Reshaping a Minibinder Against Ribonuclease H

The target was a ribonuclease H from the Patescibacteria group, a member of the enzyme family that cleaves the RNA strand of RNA–DNA hybrids. Its binding site consisted mostly of helices and loops, with a small hydrophobic patch set among polar and charged residues.

Target sequence: MKINQVLYVYTDGGARGNPGPAAIGVVISKAHNEQDGSIITRFGRRVGETTNNVAEYRAVIAALEFIATQKLPCQRINFFLDSQLVVSQLTGEFKIKQPHLRTLVDSVHALVRRLGTEVSFTHVSRSRNKHADELVNQALDDPDMTASA

Starting binder, 64 residues: MPKWSELTEDQQKFVRDIVDQAQEEVGPDAGPEEVYAAMFDPFDEGQKIKYRPEPDAYMAEMAQ

This is the structural model for those sequences.
Amino acid sequence: MKINQVLYVYTDGGARGNPGPAAIGVVISKAHNEQDGSIITRFGRRVGETTNNVAEYRAVIAALEFIATQKLPCQRINFFLDSQLVVSQLTGEFKIKQPHLRTLVDSVHALVRRLGTEVSFTHVSRSRNKHADELVNQALDDPDMTASA
Amino acid sequence: MPKWSELTEDQQKFVRDIVDQAQEEVGPDAGPEEVYAAMFDPFDEGQKIKYRPEPDAYMAEMAQ
Repeated sequence: MKINQVLYVYTDGGARGNPGPAAIGVVISKAHNEQDGSIITRFGRRVGETTNNVAEYRAVIAALEFIATQKLPCQRINFFLDSQLVVSQLTGEFKIKQPHLRTLVDSVHALVRRLGTEVSFTHVSRSRNKHADELVNQALDDPDMTASA
Repeated sequence: MPKWSELTEDQQKFVRDIVDQAQEEVGPDAGPEEVYAAMFDPFDEGQKIKYRPEPDAYMAEMAQ
């Protein structure tokens, strides 16, 4: 039982256009503040052409997949996103009309169930999500798209 | 109803994210009026949204 490890996950996703070139950014750490000594990993990558909202969901999925694949020990995962809409849709406070977004939400929930770990989603201001946002921008600004796949 | 300029950056992002989802629902070529009409579900009473942009202010913002 890994009862004392809490993961703090900051995610961001964005597109340049709706749809347009899109990327994700993920920071996973062992502490609420993203101090360097507490960071387990950070990564950003392009995710093709899509929308801001799809990219936001894909960032969450990528973080959950990383945690599952790397078998990171944790009793709880606390997500922080700067999208109030995505947070509200993941928590069930808001309806999801679009079938492809529903599919993404179902993927998140399936990953959470598979992990068997308690997961929360919290909205934070953009200024408190700068590291994830920077990873998105770096991935979008990289002229070598094949390196980001 | 607050004016667009009275919304915080977080509130403006929230509205833009709702617009993006509505645009996706009605198609990339749908005009601002169709997009605005499709936004109503996130603003339902049971969704506890405490602000809603004025239709005319939103339409002006989208026309840019």

The binder's first helix supplied most of the starting interface. Its Phe14, Ile18 and Gln21 lay against target Leu85, while its Lys13 paired with target Glu56 and Asp82, and its Glu25 with target Lys97. All structures and binding outcomes described here were computational estimates, and none was measured. Each variant was compared with its parent, the best design up to that point.

The first variant carried p.Phe14Ser + p.Glu25Met + p.Asp41Glu, and predicted affinity for the target worsened. In the parent, binder Phe14 rested on target Gln84, Leu85 and Phe94. Serine offers little hydrophobic surface, and methionine cannot keep the salt bridge to target Lys97. Either loss might have mattered, but the variant had no reliable binding pose to examine.

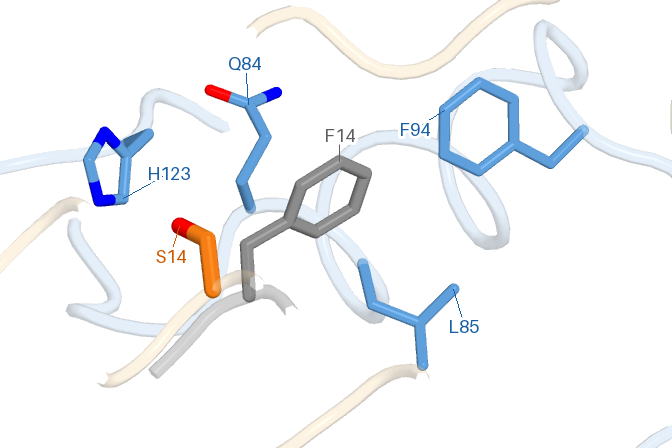
The p.Phe14Ser swap, with the old side chain in gray, the new one in orange, and target Gln84, Leu85, Phe94 and His123 in blue. Each close-up shows one of several predicted models, with close polar atoms joined by dashes; a bond that most other predictions lack is treated as absent in the text.

Following p.Glu24Leu, the complex was predicted to be less stable. Binder Glu24 had touched target Thr51 and formed a hydrogen bond with target His100. The new contacts were uncertain, but a leucine side chain cannot make that bond, so this single swap suggested that the position called for a polar acceptor.

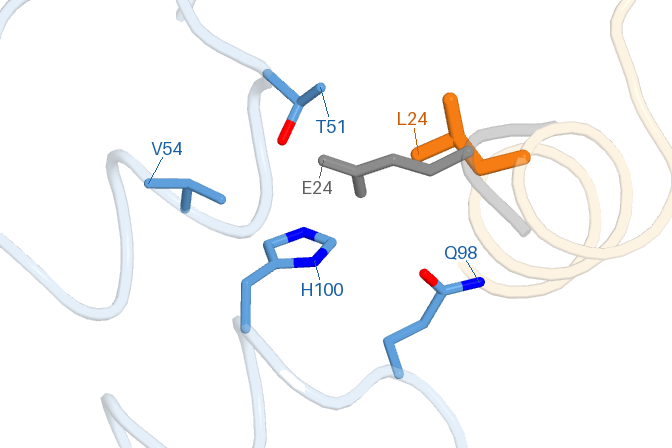
The p.Glu24Leu swap beside target Thr51, Val54, Gln98 and His100.

As far as predicted binding went, p.Lys13Arg + p.Phe14Leu + p.Asp17Tyr was detrimental. Binder Asp17 had made hydrogen bonds with target Asn53 and Ser83, and a bulky tyrosine may have fitted poorly in that polar space. With three swaps and no dependable placement, the cause remained open.

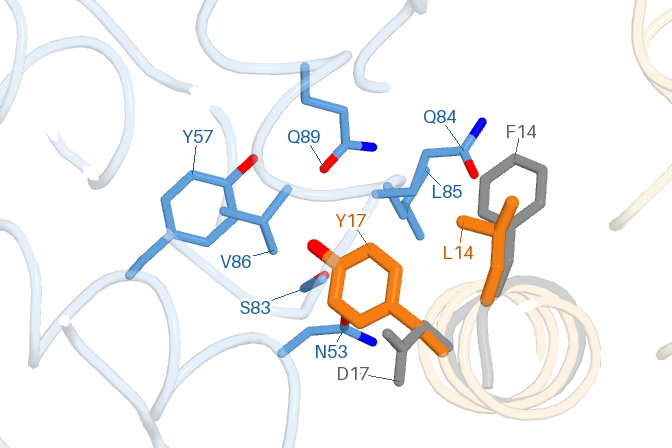
The p.Asp17Tyr and p.Phe14Leu swaps, laid onto the parent's pose, near target Asn53, Ser83, Gln84 and Leu85.

The p.Lys13Tyr + p.Gln21Ile + p.Glu25His variant's engagement with the target was expected to fade. It gave up the charges behind the parent's salt bridges, along with the amide that bonded to target Gln89. Lost polar pairing was a plausible explanation, although the arrangement of the complex was unresolved.

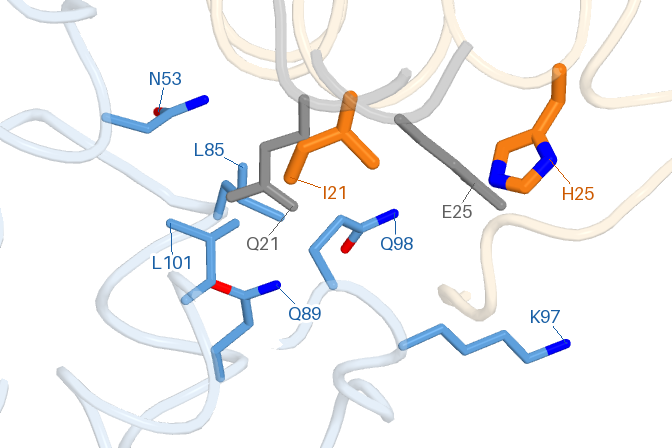
The p.Gln21Ile and p.Glu25His swaps near target Leu85, Gln89, Lys97 and Gln98.

With p.Lys13Leu + p.Gln21Phe + p.Gln47His, computed affinity fell. Leucine removed the positive charge facing target Glu56 and Asp82, phenylalanine could not bond to target Gln89, and histidine replaced a glutamine that had leaned on target Phe94. No trustworthy pose emerged to distinguish these effects.

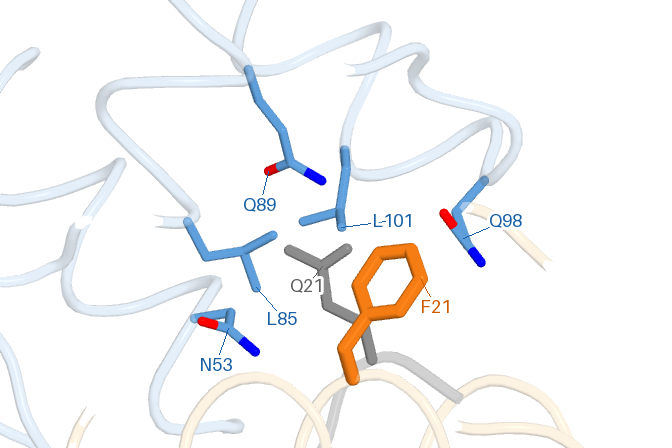
The p.Gln21Phe swap among target Asn53, Leu85, Gln89, Gln98 and Leu101.

Following p.Phe14Leu + p.Gln21Glu + p.Gln23Glu, the modelled complex was about equally stable, and the parent was retained. Leucine preserved hydrophobic character, glutamate resembles glutamine in shape, and binder Gln23 had only grazed target Asn18. These similarities may explain the tolerance, though the variant's position on the target was uncertain.

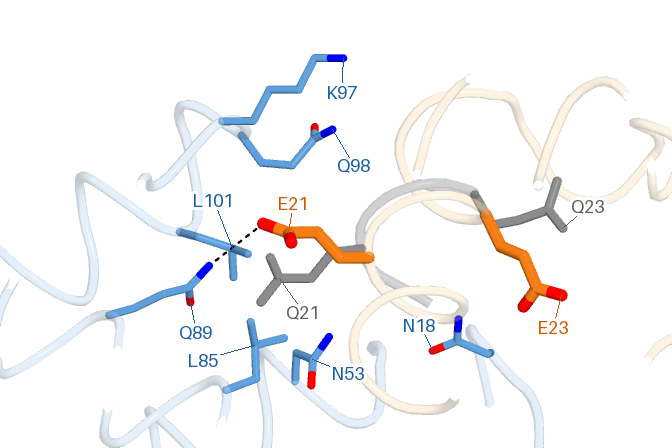
The p.Gln21Glu and p.Gln23Glu swaps with target Asn18, Leu85, Gln89 and Gln98.

For predicted binding, p.Phe14Val + p.Glu25Lys + p.Ile49Phe was detrimental. Lysine at binder position 25 probably turned attraction to target Lys97 into repulsion. The other swaps reshaped residues that had touched target Phe94, and valine is also a poor helix former. Without a credible pose, these remained possibilities.

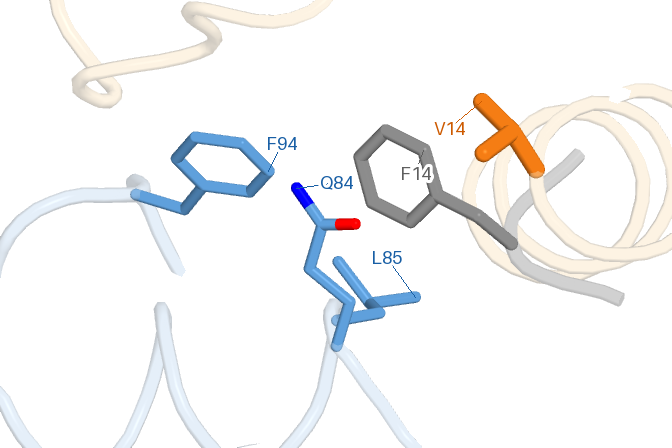
The p.Phe14Val swap, laid onto the parent's pose, beside target Gln84, Leu85 and Phe94.

The p.Glu9Trp + p.Phe14Asn + p.Asp41Trp variant's engagement was predicted to weaken. Binder Glu9 had made no consistent contact, and Asp41 had only brushed target Lys97. Placing polar asparagine opposite target Leu85 and Phe94 may have been costly, but the new contacts could not be established. The starting design was still the parent.

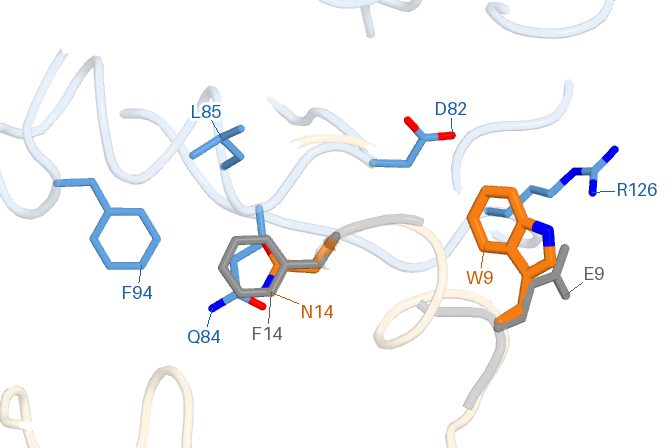
The p.Phe14Asn and p.Glu9Trp swaps with target Asp82, Gln84, Leu85, Phe94 and Arg126.

With p.Phe14Leu alone, predicted affinity improved, and this variant became the parent. Leucine kept the contacts with target Gln84 and Leu85 but no longer reached Phe94. Elsewhere, binder Asp20 exchanged its hydrogen bond to target Asn18 for one involving the backbone, and binder Glu25 lost its packing against target Lys97. The contacts did not clearly explain the gain, though a smaller hydrophobic side chain may have seated the helix better. The same swap had appeared in two earlier variants, where its companions apparently masked the benefit.

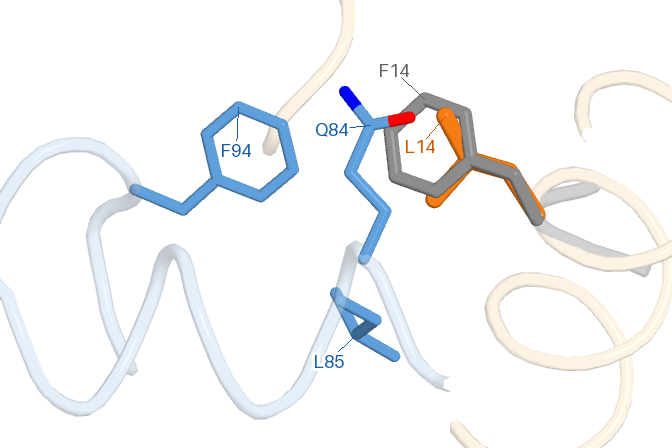
The p.Phe14Leu swap beside target Gln84, Leu85 and Phe94.

Following p.Gln21Glu + p.Tyr51Phe + p.Pro55Leu, the complex was predicted to be far more stable, and all three swaps were carried forward. Binder Glu21 kept glutamine's contacts with target Leu85, Gln89 and Leu101 and recovered a backbone hydrogen bond with Gln98, present in the starting design. In the binder's third helix, Phe51 settled against target Phe94, whereas tyrosine had made no consistent contact. Position 55 had no steady partner on the target before or after.

Binder Pro42 also gained contact with target Leu85, and binder Glu25 with target Lys97 and Gln98, while binder Ile49 left target Phe94. Removing the tyrosine hydroxyl may have suited the ring to the hydrophobic patch, but none of these swaps was tested alone.

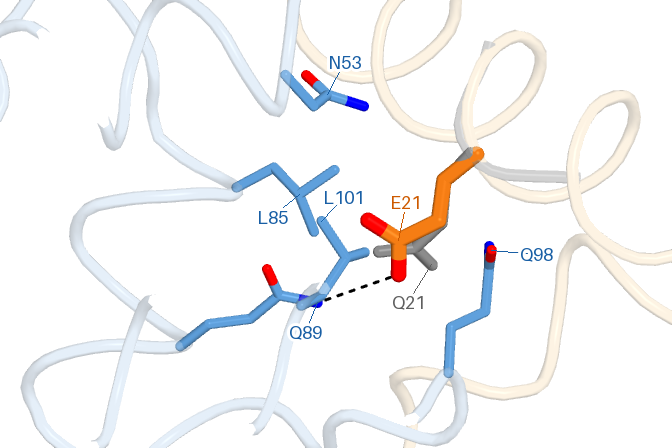
The p.Gln21Glu swap among target Asn53, Leu85, Gln89, Gln98 and Leu101.

As far as modelled binding went, p.Lys13Arg + p.Asp20Thr + p.Phe43Val was strongly detrimental. Arginine formed salt bridges with target Glu56 and Asp82, where this parent's lysine reached only Asp82. However, binder Thr20 lacked aspartate's bond to target Asn52, and Val43, in a binder loop, lost phenylalanine's contact with target Phe94. Binder Ile18 and Glu21 also withdrew from target Leu85. The new polar contacts evidently did not compensate.

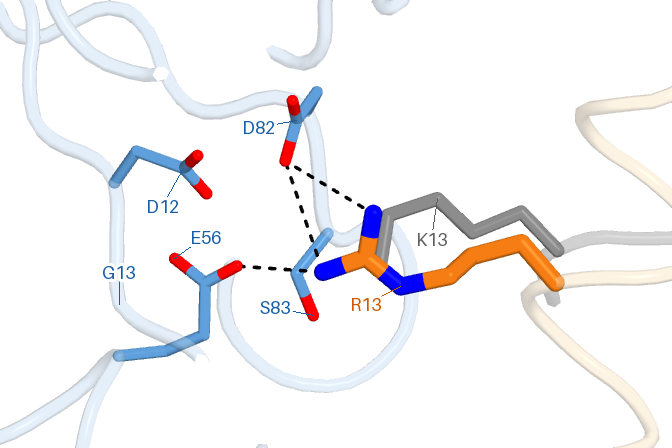
The p.Lys13Arg swap near target Asp12, Glu56, Asp82 and Ser83.

The p.Gln23Glu variant's engagement was expected to remain steady, and the swap was not kept. Binder Gln23 had scarcely reached target Asn18, and glutamate made no lasting contact, as befitted a position at the margin of the interface.

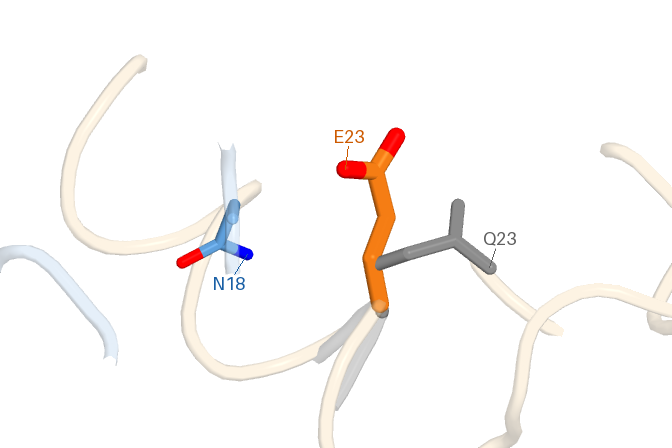
The p.Gln23Glu swap near target Asn18.

With p.Asp10Met + p.Glu24Arg + p.Phe43Ile, predicted affinity worsened greatly. Methionine preserved aspartate's contacts with target His123 and Ser125. Arginine still touched target Thr51, but lost glutamate's contact with Gln98 and its hydrogen bond to His100. Binder Ile43 failed to hold target Phe94, as valine had, which suggested that short branched side chains could not replace the ring.

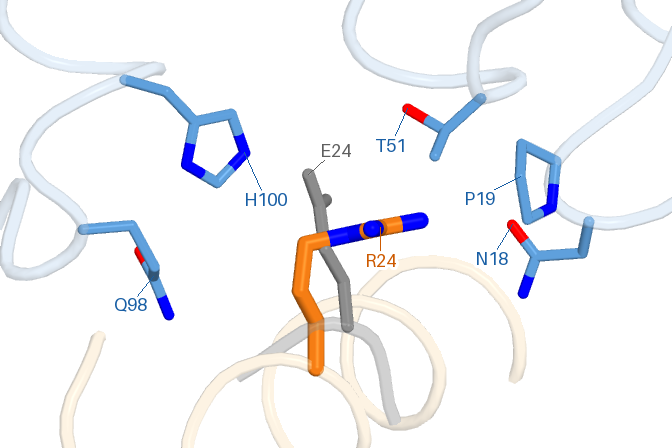
The p.Glu24Arg swap near target Asn18, Thr51, Gln98 and His100.

Following p.Ile18Val + p.Gln23His + p.Phe43Met, the computed complex was far less stable. The shorter Val18 hardly reached target Leu85, binder His23 had no steady partner, and binder Met43 only skimmed target Phe94 and Lys95. Binder Asp20 also lost its hydrogen bonds with target Asn18 and Asn52. Thinner hydrophobic packing may therefore have loosened other parts of the interface.

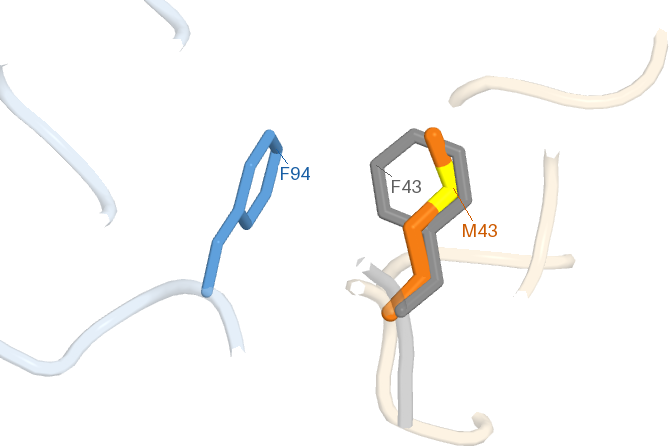
The p.Phe43Met swap beside target Phe94.

For predicted binding, p.Lys13Asp + p.Glu25Asn + p.Pro42Leu was detrimental. With its charge reversed, binder residue 13 left target Asp82 and paired with target Arg126. Binder Asn25 touched target Gln98 but lost the salt bridge to Lys97. In the loop, Leu42 kept the backbone-to-backbone hydrogen bond with target Lys95 but lost proline's packing against Leu85 and Phe94, suggesting that shape mattered more there than hydrophobic bulk.

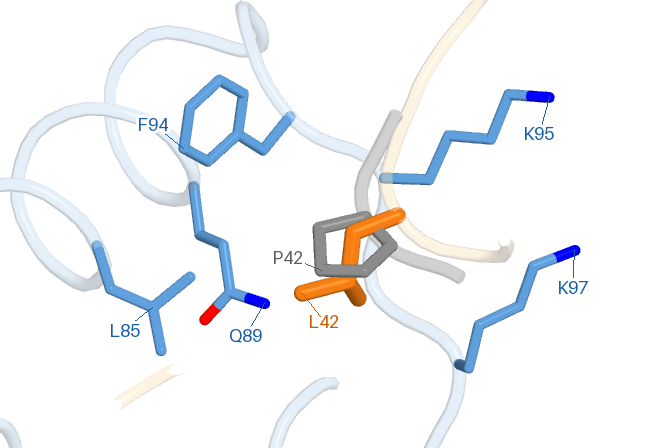
The p.Pro42Leu swap near target Leu85, Phe94, Lys95 and Lys97.

The p.Glu21Ser variant's engagement was predicted to hold steady, so the parent stayed. Serine gave up glutamate's contacts with target Leu85, Gln89 and Leu101, but kept the backbone hydrogen bond with Gln98 and added another bond to that residue. This tolerance suggested that a negative charge at binder position 21 was not essential to the earlier large gain.

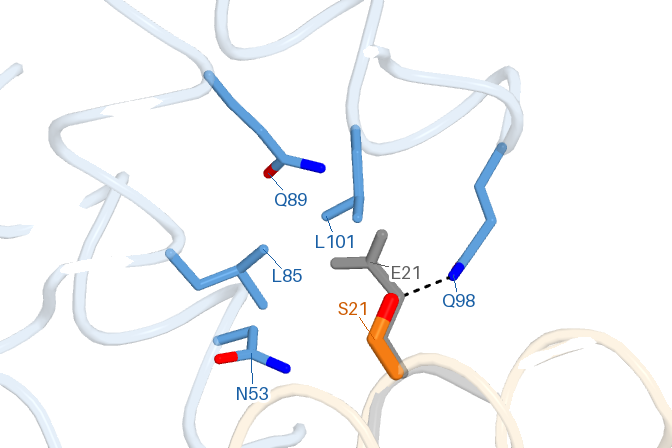
The p.Glu21Ser swap among target Asn53, Leu85, Gln89, Gln98 and Leu101.

The best design overall carried p.Phe14Leu + p.Gln21Glu + p.Tyr51Phe + p.Pro55Leu. It was predicted to bind far better than the starting design, and its interface was modelled with confidence.

Final binder: MPKWSELTEDQQKLVRDIVDEAQEEVGPDAGPEEVYAAMFDPFDEGQKIKFRPELDAYMAEMAQ

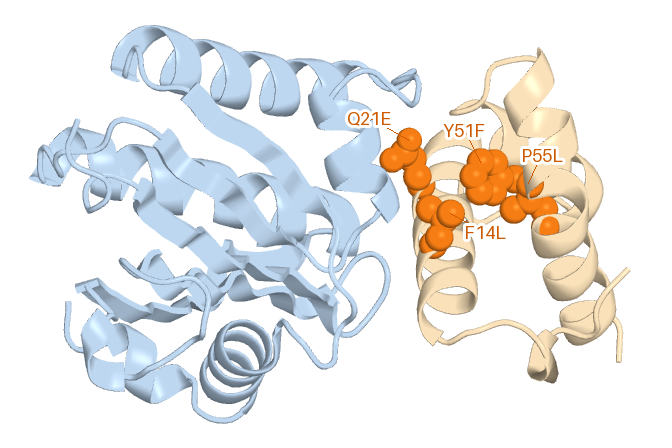
The whole final complex, with the target in pale blue, the binder in pale orange, and side chains that differ from the start as orange spheres.

Taken together, the predictions favored a binder that covered target Leu85 and Phe94 with closely fitting hydrophobic side chains: Leu14 and Ile18 on the first helix, Pro42 and Phe43 in the loop, and Phe51 on the third helix. Only the benefit of Leu14 was isolated, but every variant that replaced Phe43, always alongside other swaps, fared far worse.

Around that patch, they favored matched polar partners. Binder position 13 offered a positive charge to target Asp82, acidic residues at binder positions 25 and 41 faced target Lys97, and binder Asp17, Asp20 and Glu24 bonded with target Asn53, Asn52 and His100, respectively. Binder position 21 accepted glutamate or serine, and position 23 glutamine or glutamate. The predictions argued against leucine at position 24 and, on the weaker evidence of combined swaps, against polar residues at position 14, trimming Ile18, replacing Pro42 or Phe43, and removing or reversing the charges at positions 13 and 25.